Mutations in a minibinder designed against urease accessory protein UreE

Target, UreE from Weeksellaceae: MENQLVIIDEIQSKTEEVENILDQLTIEWFEIRKQKITRKTTAGLTLELRLQTKNEWQNGDRLFHENKLIALVYIKPCLCIQFSAKSKSDAADFCYFVGNRHLPIYWKNDDDNQLLLPYDGRMYEQLLTRYQDKIQLVEAQLISEFLLKNLVKN

Starting binder: SDELERRLEAALAALEADPDAHEYLIGNIRYFLREIRAPGKNTPEMREALRIAIDYLRRQYGV

Structure prediction before any mutation:
């Protein structure tokens, strides 16, 4: 019974309503475009998921089987390069520098002037050299709602 | 130095043997190995950053 595979047949985006379900399917930030995932939830239930019409898995995606909410997608916190801007000018310079390298940039929180990108060894070396004490390694959750490119249009 | 390189080699071997391992993880570890082996690039700052990243990988992925 517990070894049985549950096939998720419907995915719905996060809503404003609080969900009662506590079970979570954990994925990595670099797996958000993976078409098929077979994985155990926190409670030990094995799920098979497929991207349907979505482009990516998103934190809080609601996973259904036969109209029952089974679990929520949880994007696991990961090692990140954090930039601590001291001014809007700092943040603009950082974004311009990183933007020429096609790496995603996220806000850590909407109001802290702290920017995140997933750890990349080559980028970390370049950023540490350029920005010194404004660069720190932290663990954080990368959430699509805070992706900077979605907030800044050409 | 030898210990850090040995850890990275072990992590890389484990990930390359895992058919589900993601290129992001493999690519970063290959980069780290290249950096600590390159003359003039093995600085105390780079070594500490690599130690942090390796410790993270061990906690999260068991490598």
């Amino acid at each position: 019974m517990e070894n049985q595979l549950v096939i998720i047949d419907e995915i719905q985006s996060k809503t404003e309503e609080v969900e009662n379900i506590l079970d979570q399917l954990t994925i990595e930030w670099f797996e958000i475009r993976k078409q098929k995932i077979t994985r155990k939830t926190t409670a030990g239930l094995t799920l098979e998921l497929r991207l349907q019409t979505k482009n990516e898995w998103q934190n809080g995606d609601r996973l259904f089987h036969e109209n029952k909410l089974i679990a929520l997608v949880y994007i696991k916190p990961c090692l990140c390069i954090q930039f601590s801007a001291k001014s809007k000018s700092d943040a603009a310079d950082f974004c311009y520098f990183v933007g020429n390298r096609h790496l995603p940039i996220y806000w850590k929180n909407d109001d802290d002037n702290q920017l995140l990108l997933p750890y990349d060894g080559r980028m970390y070396e370049q950023l540490l050299t350029r920005y010194q004490d404004k660069i720190q390694l932290v663990e954080a959750q990368l959430i699509s709602e805070f992706l900077l490119k979605n907030l800044v249009k050409n | 130095s030898d210990e850090l390189e040995r850890r990275l080699e072990a992590a890389l071997a484990a990930l390359e043997a895992d058919p589900d391992a993601h290129e992001y993880l493999i690519g970063n570890i290959r980069y780290f190995l290249r950096e600590i082996r390159a003359p003039g690039k093995n600085t105390p700052e780079m070594r500490e950053a690599l130690r942090i990243a390796i410790d993270y990988l061990r906690r999260q992925y068991g490598v």

All structures and binding effects described here were predicted by computation rather than measured.

1. When binder Tyr24 was changed to His and Tyr31 to Arg, both in helix 2, predicted binding went down. Neither this mutant nor the starting design could be placed reliably on the target, so no contact explained the loss. The starting design remained the template, the best design so far.

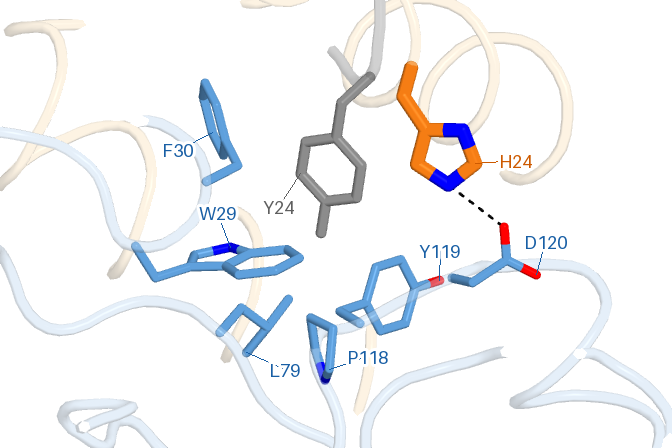
Tyr24 to His near target Trp29, Phe30 and Tyr119, with the old side chain gray, the new one orange and target residues blue. Only one of the repeated predictions is pictured each time, with dashes for its possible hydrogen bonds; a bond that most other predictions lack is treated as absent in the text.

2. With Tyr61 to Phe in helix 3, the binder was predicted to grip the target about as well as before. The new ring, lacking the hydroxyl, only grazed target Phe30. The template was unchanged.

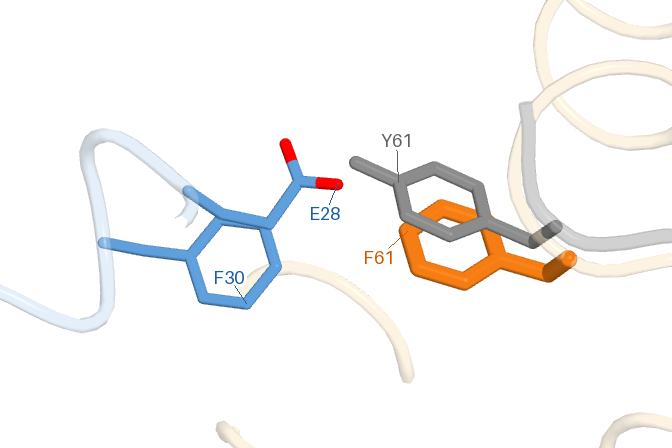
Tyr61 to Phe, with target Glu28 and Phe30.

3. After His22 to Asp in a loop and Tyr56 to Arg in helix 3, expected affinity decreased. Two rings had given way to charged groups, but the binding mode remained too uncertain to show why this mattered. Neither mutation was kept.

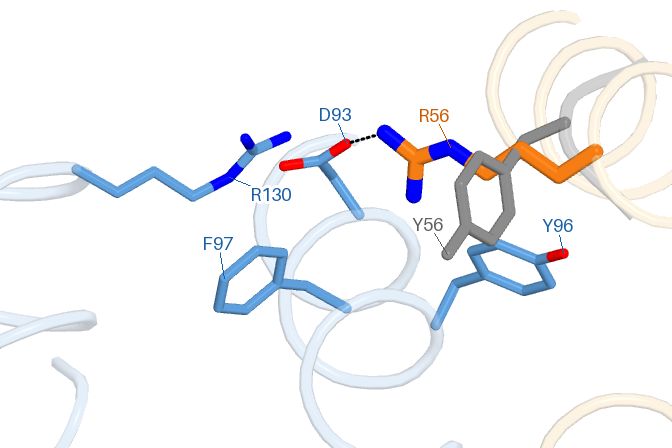
Tyr56 to Arg near target Asp93, Tyr96, Phe97 and Arg130, with the old binder superposed on the new pose.

4. When Ala49 to Leu and Tyr61 to Trp were applied, predicted binding stayed roughly flat. The added bulk in helix 3 produced no dependable placement on the target, and the template was retained.

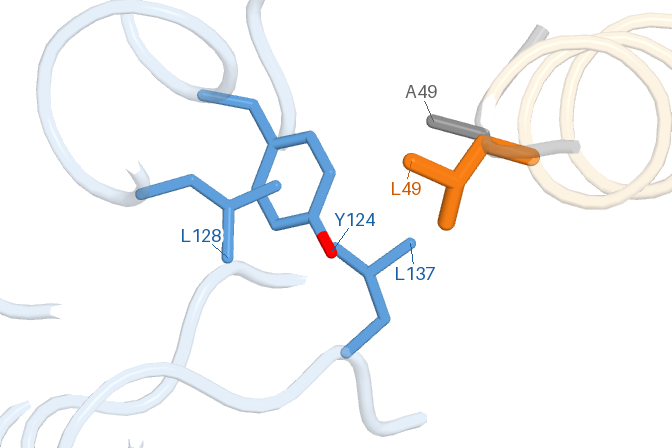
Ala49 to Leu, with target Tyr124, Leu128 and Leu137.

5. With Phe32 to Arg and Arg34 to Phe, the modelled grip was worse. This exchange of an aromatic ring and a positive charge within helix 2 left the pose unresolved and the loss unexplained. The mutant was discarded.

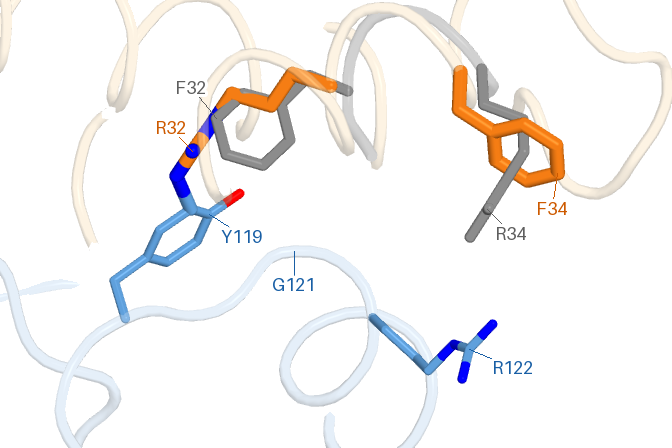
Phe32 to Arg and Arg34 to Phe, with target Tyr119, Gly121 and Arg122.

6. Following Ala10 to Arg and Met46 to Arg, predicted affinity increased. A defined pose emerged, in which Arg46 in helix 3 lay against target Glu125 and formed a salt bridge with it. Arg10 in helix 1 made no consistent target contact. Charge pairing was a plausible cause, although neither mutation was tested alone. This mutant became the template.

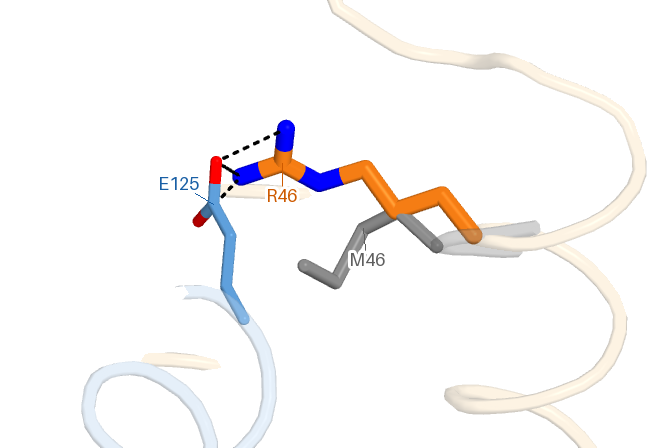
Met46 to Arg, with target Glu125.

7. When Tyr24 to Phe, Ala49 to Leu, Ile52 to Tyr and Tyr56 to Leu were combined, predicted binding fell. In the template, Tyr24 had packed against target Trp29, Phe30, Pro118 and Tyr119, and Tyr56 against target Cys78, Leu79 and Glu139. These tyrosines had hydrogen-bonded to the target backbone at Tyr119 and Leu79, respectively, which their replacement side chains could not do. Ala49 and Ile52 had rested on target Tyr124 and Leu137. The pose became uncertain, and the set was dropped.

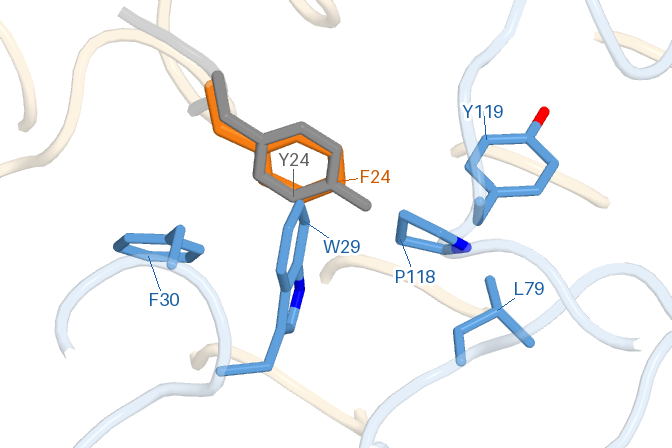
Tyr24 to Phe, with target Trp29, Phe30, Leu79, Pro118 and Tyr119.

8. With His22 to Val, Tyr24 to Phe, Ala49 to Ile and Ala53 to Met, the predicted grip was far worse. His22 had packed on target Phe30 and hydrogen-bonded to its backbone, and the alanines had sat against target Tyr124 and Tyr119. Removing polar groups while enlarging close-fitting residues may have spoiled the fit. No reliable pose remained, and the template stood.

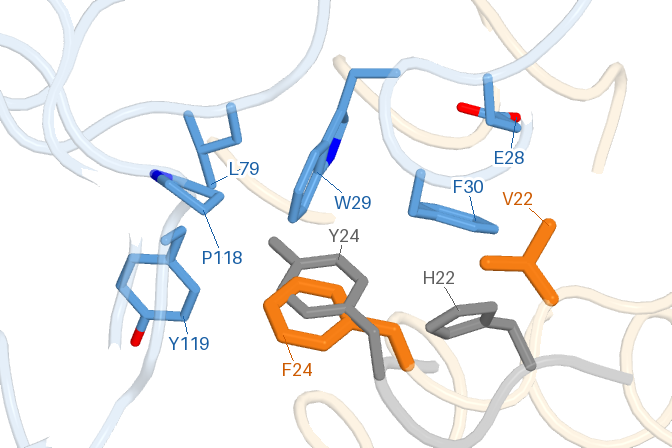
Tyr24 to Phe and His22 to Val, with target Trp29, Phe30 and Tyr119.

9. After Tyr24 to Phe and Arg59 to Tyr, expected affinity decreased. The mutant lacked both the Tyr24 hydroxyl and the charge with which Arg59 had bridged to target Glu139. Either loss could have accounted for the poorly defined pose. Neither mutation was retained.

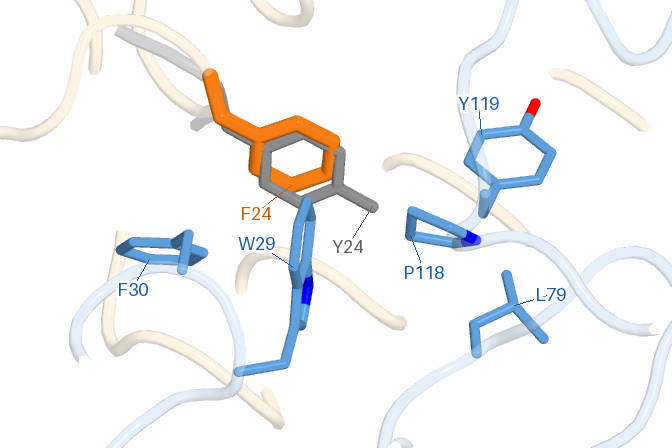
Tyr24 to Phe, with target Trp29, Phe30, Pro118 and Tyr119.

10. When Ala49 to Ile was applied alone, predicted binding went down. The alanine methyl had packed against target Tyr124, whereas the mutant had no dependable pose. This suggested too little room for a branched side chain, and Ala49 was kept.

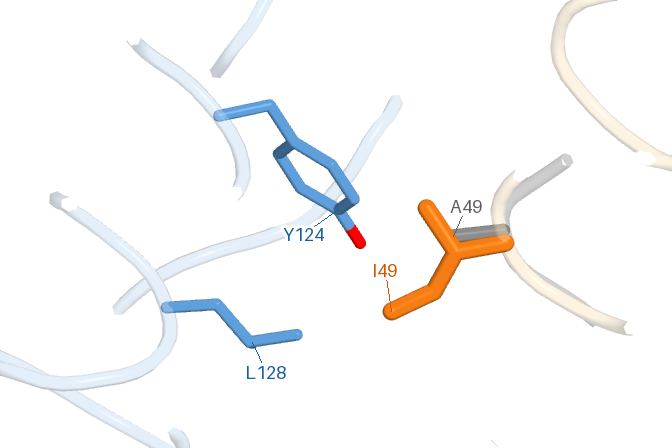
Ala49 to Ile, with target Tyr124 and Leu128.

11. With Tyr24 to Asn, the modelled grip was far worse. The binder lost its defined placement, probably because a short polar amide could not replace the ring's packing among target Trp29, Phe30, Pro118 and Tyr119. The template kept Tyr24.

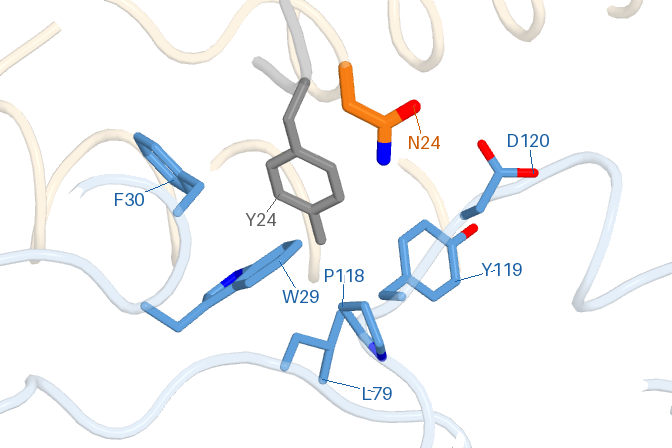
Tyr24 to Asn near target Trp29, Phe30, Pro118 and Tyr119, with the mutant superposed on the template's pose.

12. Following Phe32 to Val, predicted affinity increased greatly. Phe32 had packed against target Tyr119, yet Val32 made no lasting target contact. The Tyr24 hydrogen bond moved from the backbone of target Tyr119 to that of Leu79, Tyr31 gained packing on target Glu125, and His22 and Tyr56 lost their backbone hydrogen bonds. Removing the bulky ring may have let helix 2 seat better. This mutant became the template.

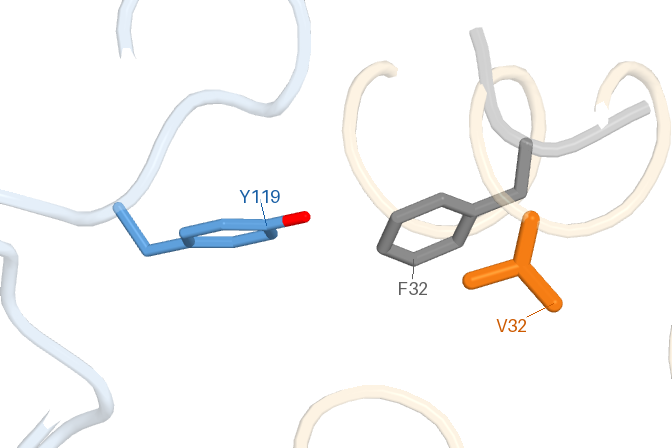
Phe32 to Val, with target Tyr119.

13. When His22 to Phe and Arg46 to Tyr were applied, predicted binding fell. His22 had contacted target Trp29 and Phe30, whereas Phe22 lay on target Phe30, Glu31 and Lys34. Tyr46 still touched target Glu125 but could form no salt bridge. Leu25 also left target Phe30, and the Tyr24 hydrogen bond returned to target Tyr119. The causes could not be separated, and both mutations were dropped.

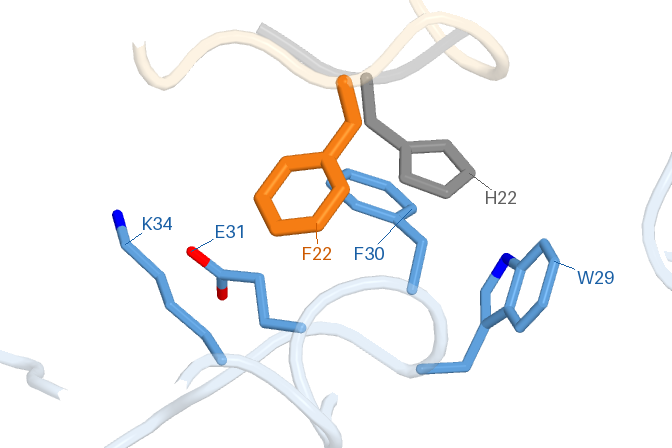
His22 to Phe, with target Trp29, Phe30, Glu31 and Lys34.

14. With Tyr31 to His, Glu35 to Lys, Thr43 to Ser and Arg46 to Met, the predicted grip was better. Lys35 replaced a like-charge approach to target Glu125 with a salt bridge. His31 kept the tyrosine's contacts with target Gly121 and Glu125, added packing on target Arg122 and, like Asn28, gained a hydrogen bond to the Gly121 backbone. Met46 gave up the Glu125 salt bridge but packed on target Tyr124 as well as Glu125. Loop position 43 stayed out of steady contact. Relief of repulsion may have helped, but no mutation was isolated. All four entered the template.

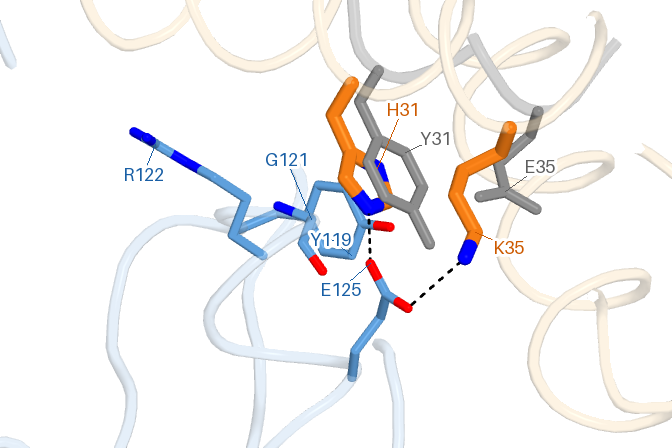
Tyr31 to His and Glu35 to Lys, with target Gly121, Arg122 and Glu125.

15. After Ile52 to Val, Ala53 to Gln, Arg59 to Tyr and Tyr61 to Arg, expected affinity decreased sharply. The binder adopted a different pose. Position 52 left target Leu79 and Leu137, and position 53 moved from target Tyr119 to Asp120 and Gly121. The salt bridge from Arg59 to target Glu139 and the hydrogen bond from Tyr61 to target Glu28 vanished. The new contacts apparently did not compensate, and the template was retained.

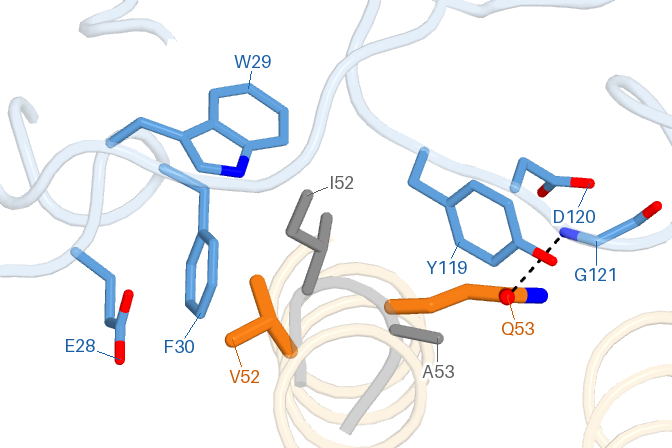
Ala53 to Gln and Ile52 to Val near target Trp29, Phe30, Asp120 and Gly121, with the old binder superposed on the new pose.

16. When Ala49 to Leu was applied alone, predicted binding dropped steeply. Leucine kept contact with target Tyr124 and reached target Leu137. However, Tyr24 lost target Cys78, Ile52 lost target Leu79, and Arg34 lost its salt bridge to target Glu125. The larger side chain probably acted as a wedge, and it was not adopted.

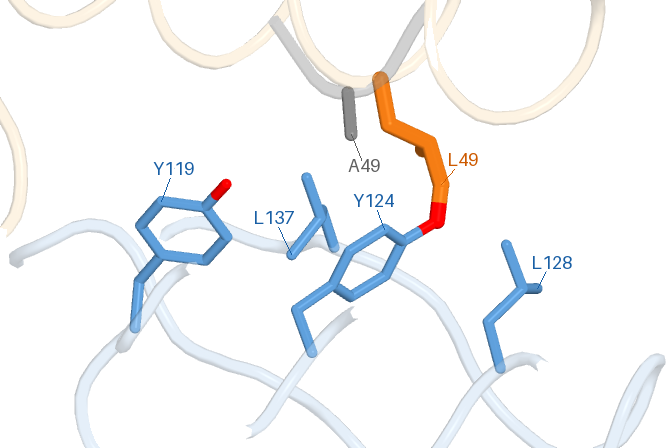
Ala49 to Leu, with target Tyr124 and Leu137.

17. With Leu25 to Asp, the modelled grip was far worse. Aspartate still touched target Phe30, but a carboxylate is a poor partner for a nonpolar ring, which likely contributed. His22 lost target Trp29, and Tyr24 lost target Cys78 and shifted its hydrogen bond from target Leu79 to Tyr119. Although Gln60 gained a hydrogen bond to target Glu28, the template kept Leu25.

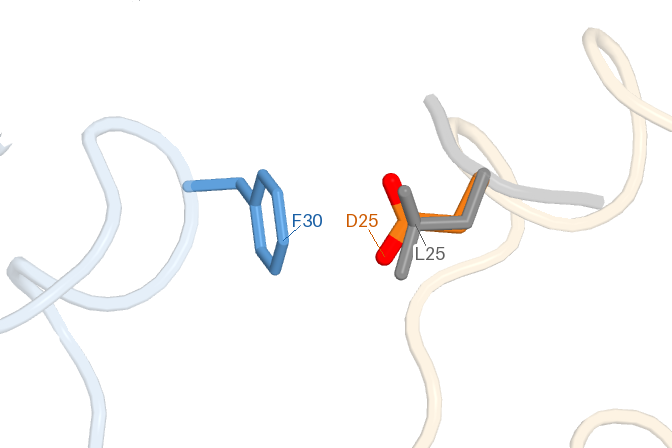
Leu25 to Asp, with target Phe30.

18. Following Asn28 to Thr, Glu45 to Arg, Ala49 to Ile and Ala53 to Asp, predicted affinity decreased. Thr28 lost the asparagine's hydrogen bonds to the backbone of target Tyr119 and Gly121. Arg45 traded packing on target Leu128 for a hydrogen bond to Thr129, Ile49 spread onto target Gly121 and Glu125, and Asp53 hydrogen-bonded to target Tyr119. The pose shifted, drawing Tyr24 away from target Cys78 and Leu79. Crowding may again have contributed, and the set was discarded.

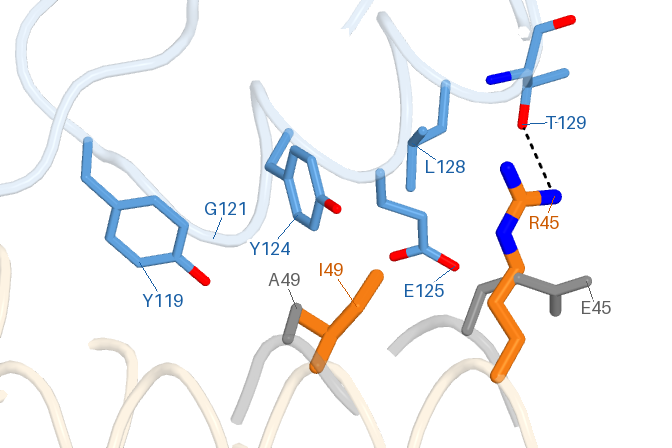
Ala49 to Ile and Glu45 to Arg near target Tyr124, Glu125, Leu128 and Thr129, with the old binder superposed on the new pose.

Mutant 14 was the best design overall, with a confidently modelled interface and far better predicted binding than the start. It carried Ala10 to Arg, Tyr31 to His, Phe32 to Val, Glu35 to Lys and Thr43 to Ser, with position 46 restored to Met.

Final binder: SDELERRLERALAALEADPDAHEYLIGNIRHVLRKIRAPGKNSPEMREALRIAIDYLRRQYGV

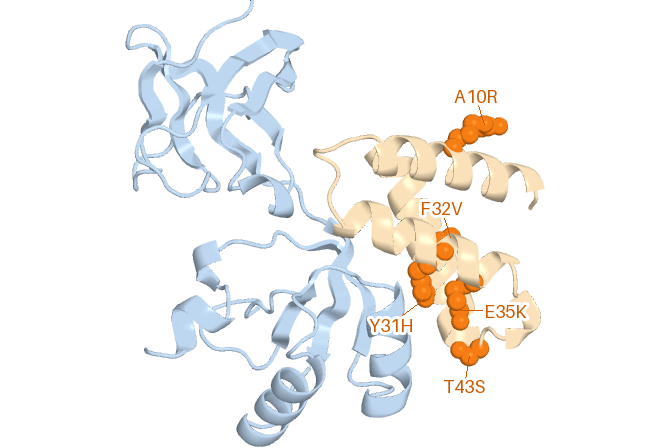
The final complex, with the target pale blue, the binder pale orange and side chains that differ from the start as orange spheres.

The predictions favored, in binder helix 2, tyrosine at 24 among target Trp29, Phe30, Pro118 and Tyr119, and nonpolar leucine at 25 against target Phe30. They favored valine over phenylalanine at 32, and alanine at 49 in helix 3 against target Tyr124. Support for other positions came from combined mutations or modelled contacts alone. Asn28 and His31 hydrogen-bonded to the target backbone, Arg34 and Lys35 paired with target Glu125, and Arg59 paired with target Glu139. Ile52 and Tyr56 covered target Leu79, with small Ala53 against target Tyr119. The predictions argued against extra bulk at 49, a short polar residue at 24, an acid at 25 and, less directly, negative charge facing target Glu125.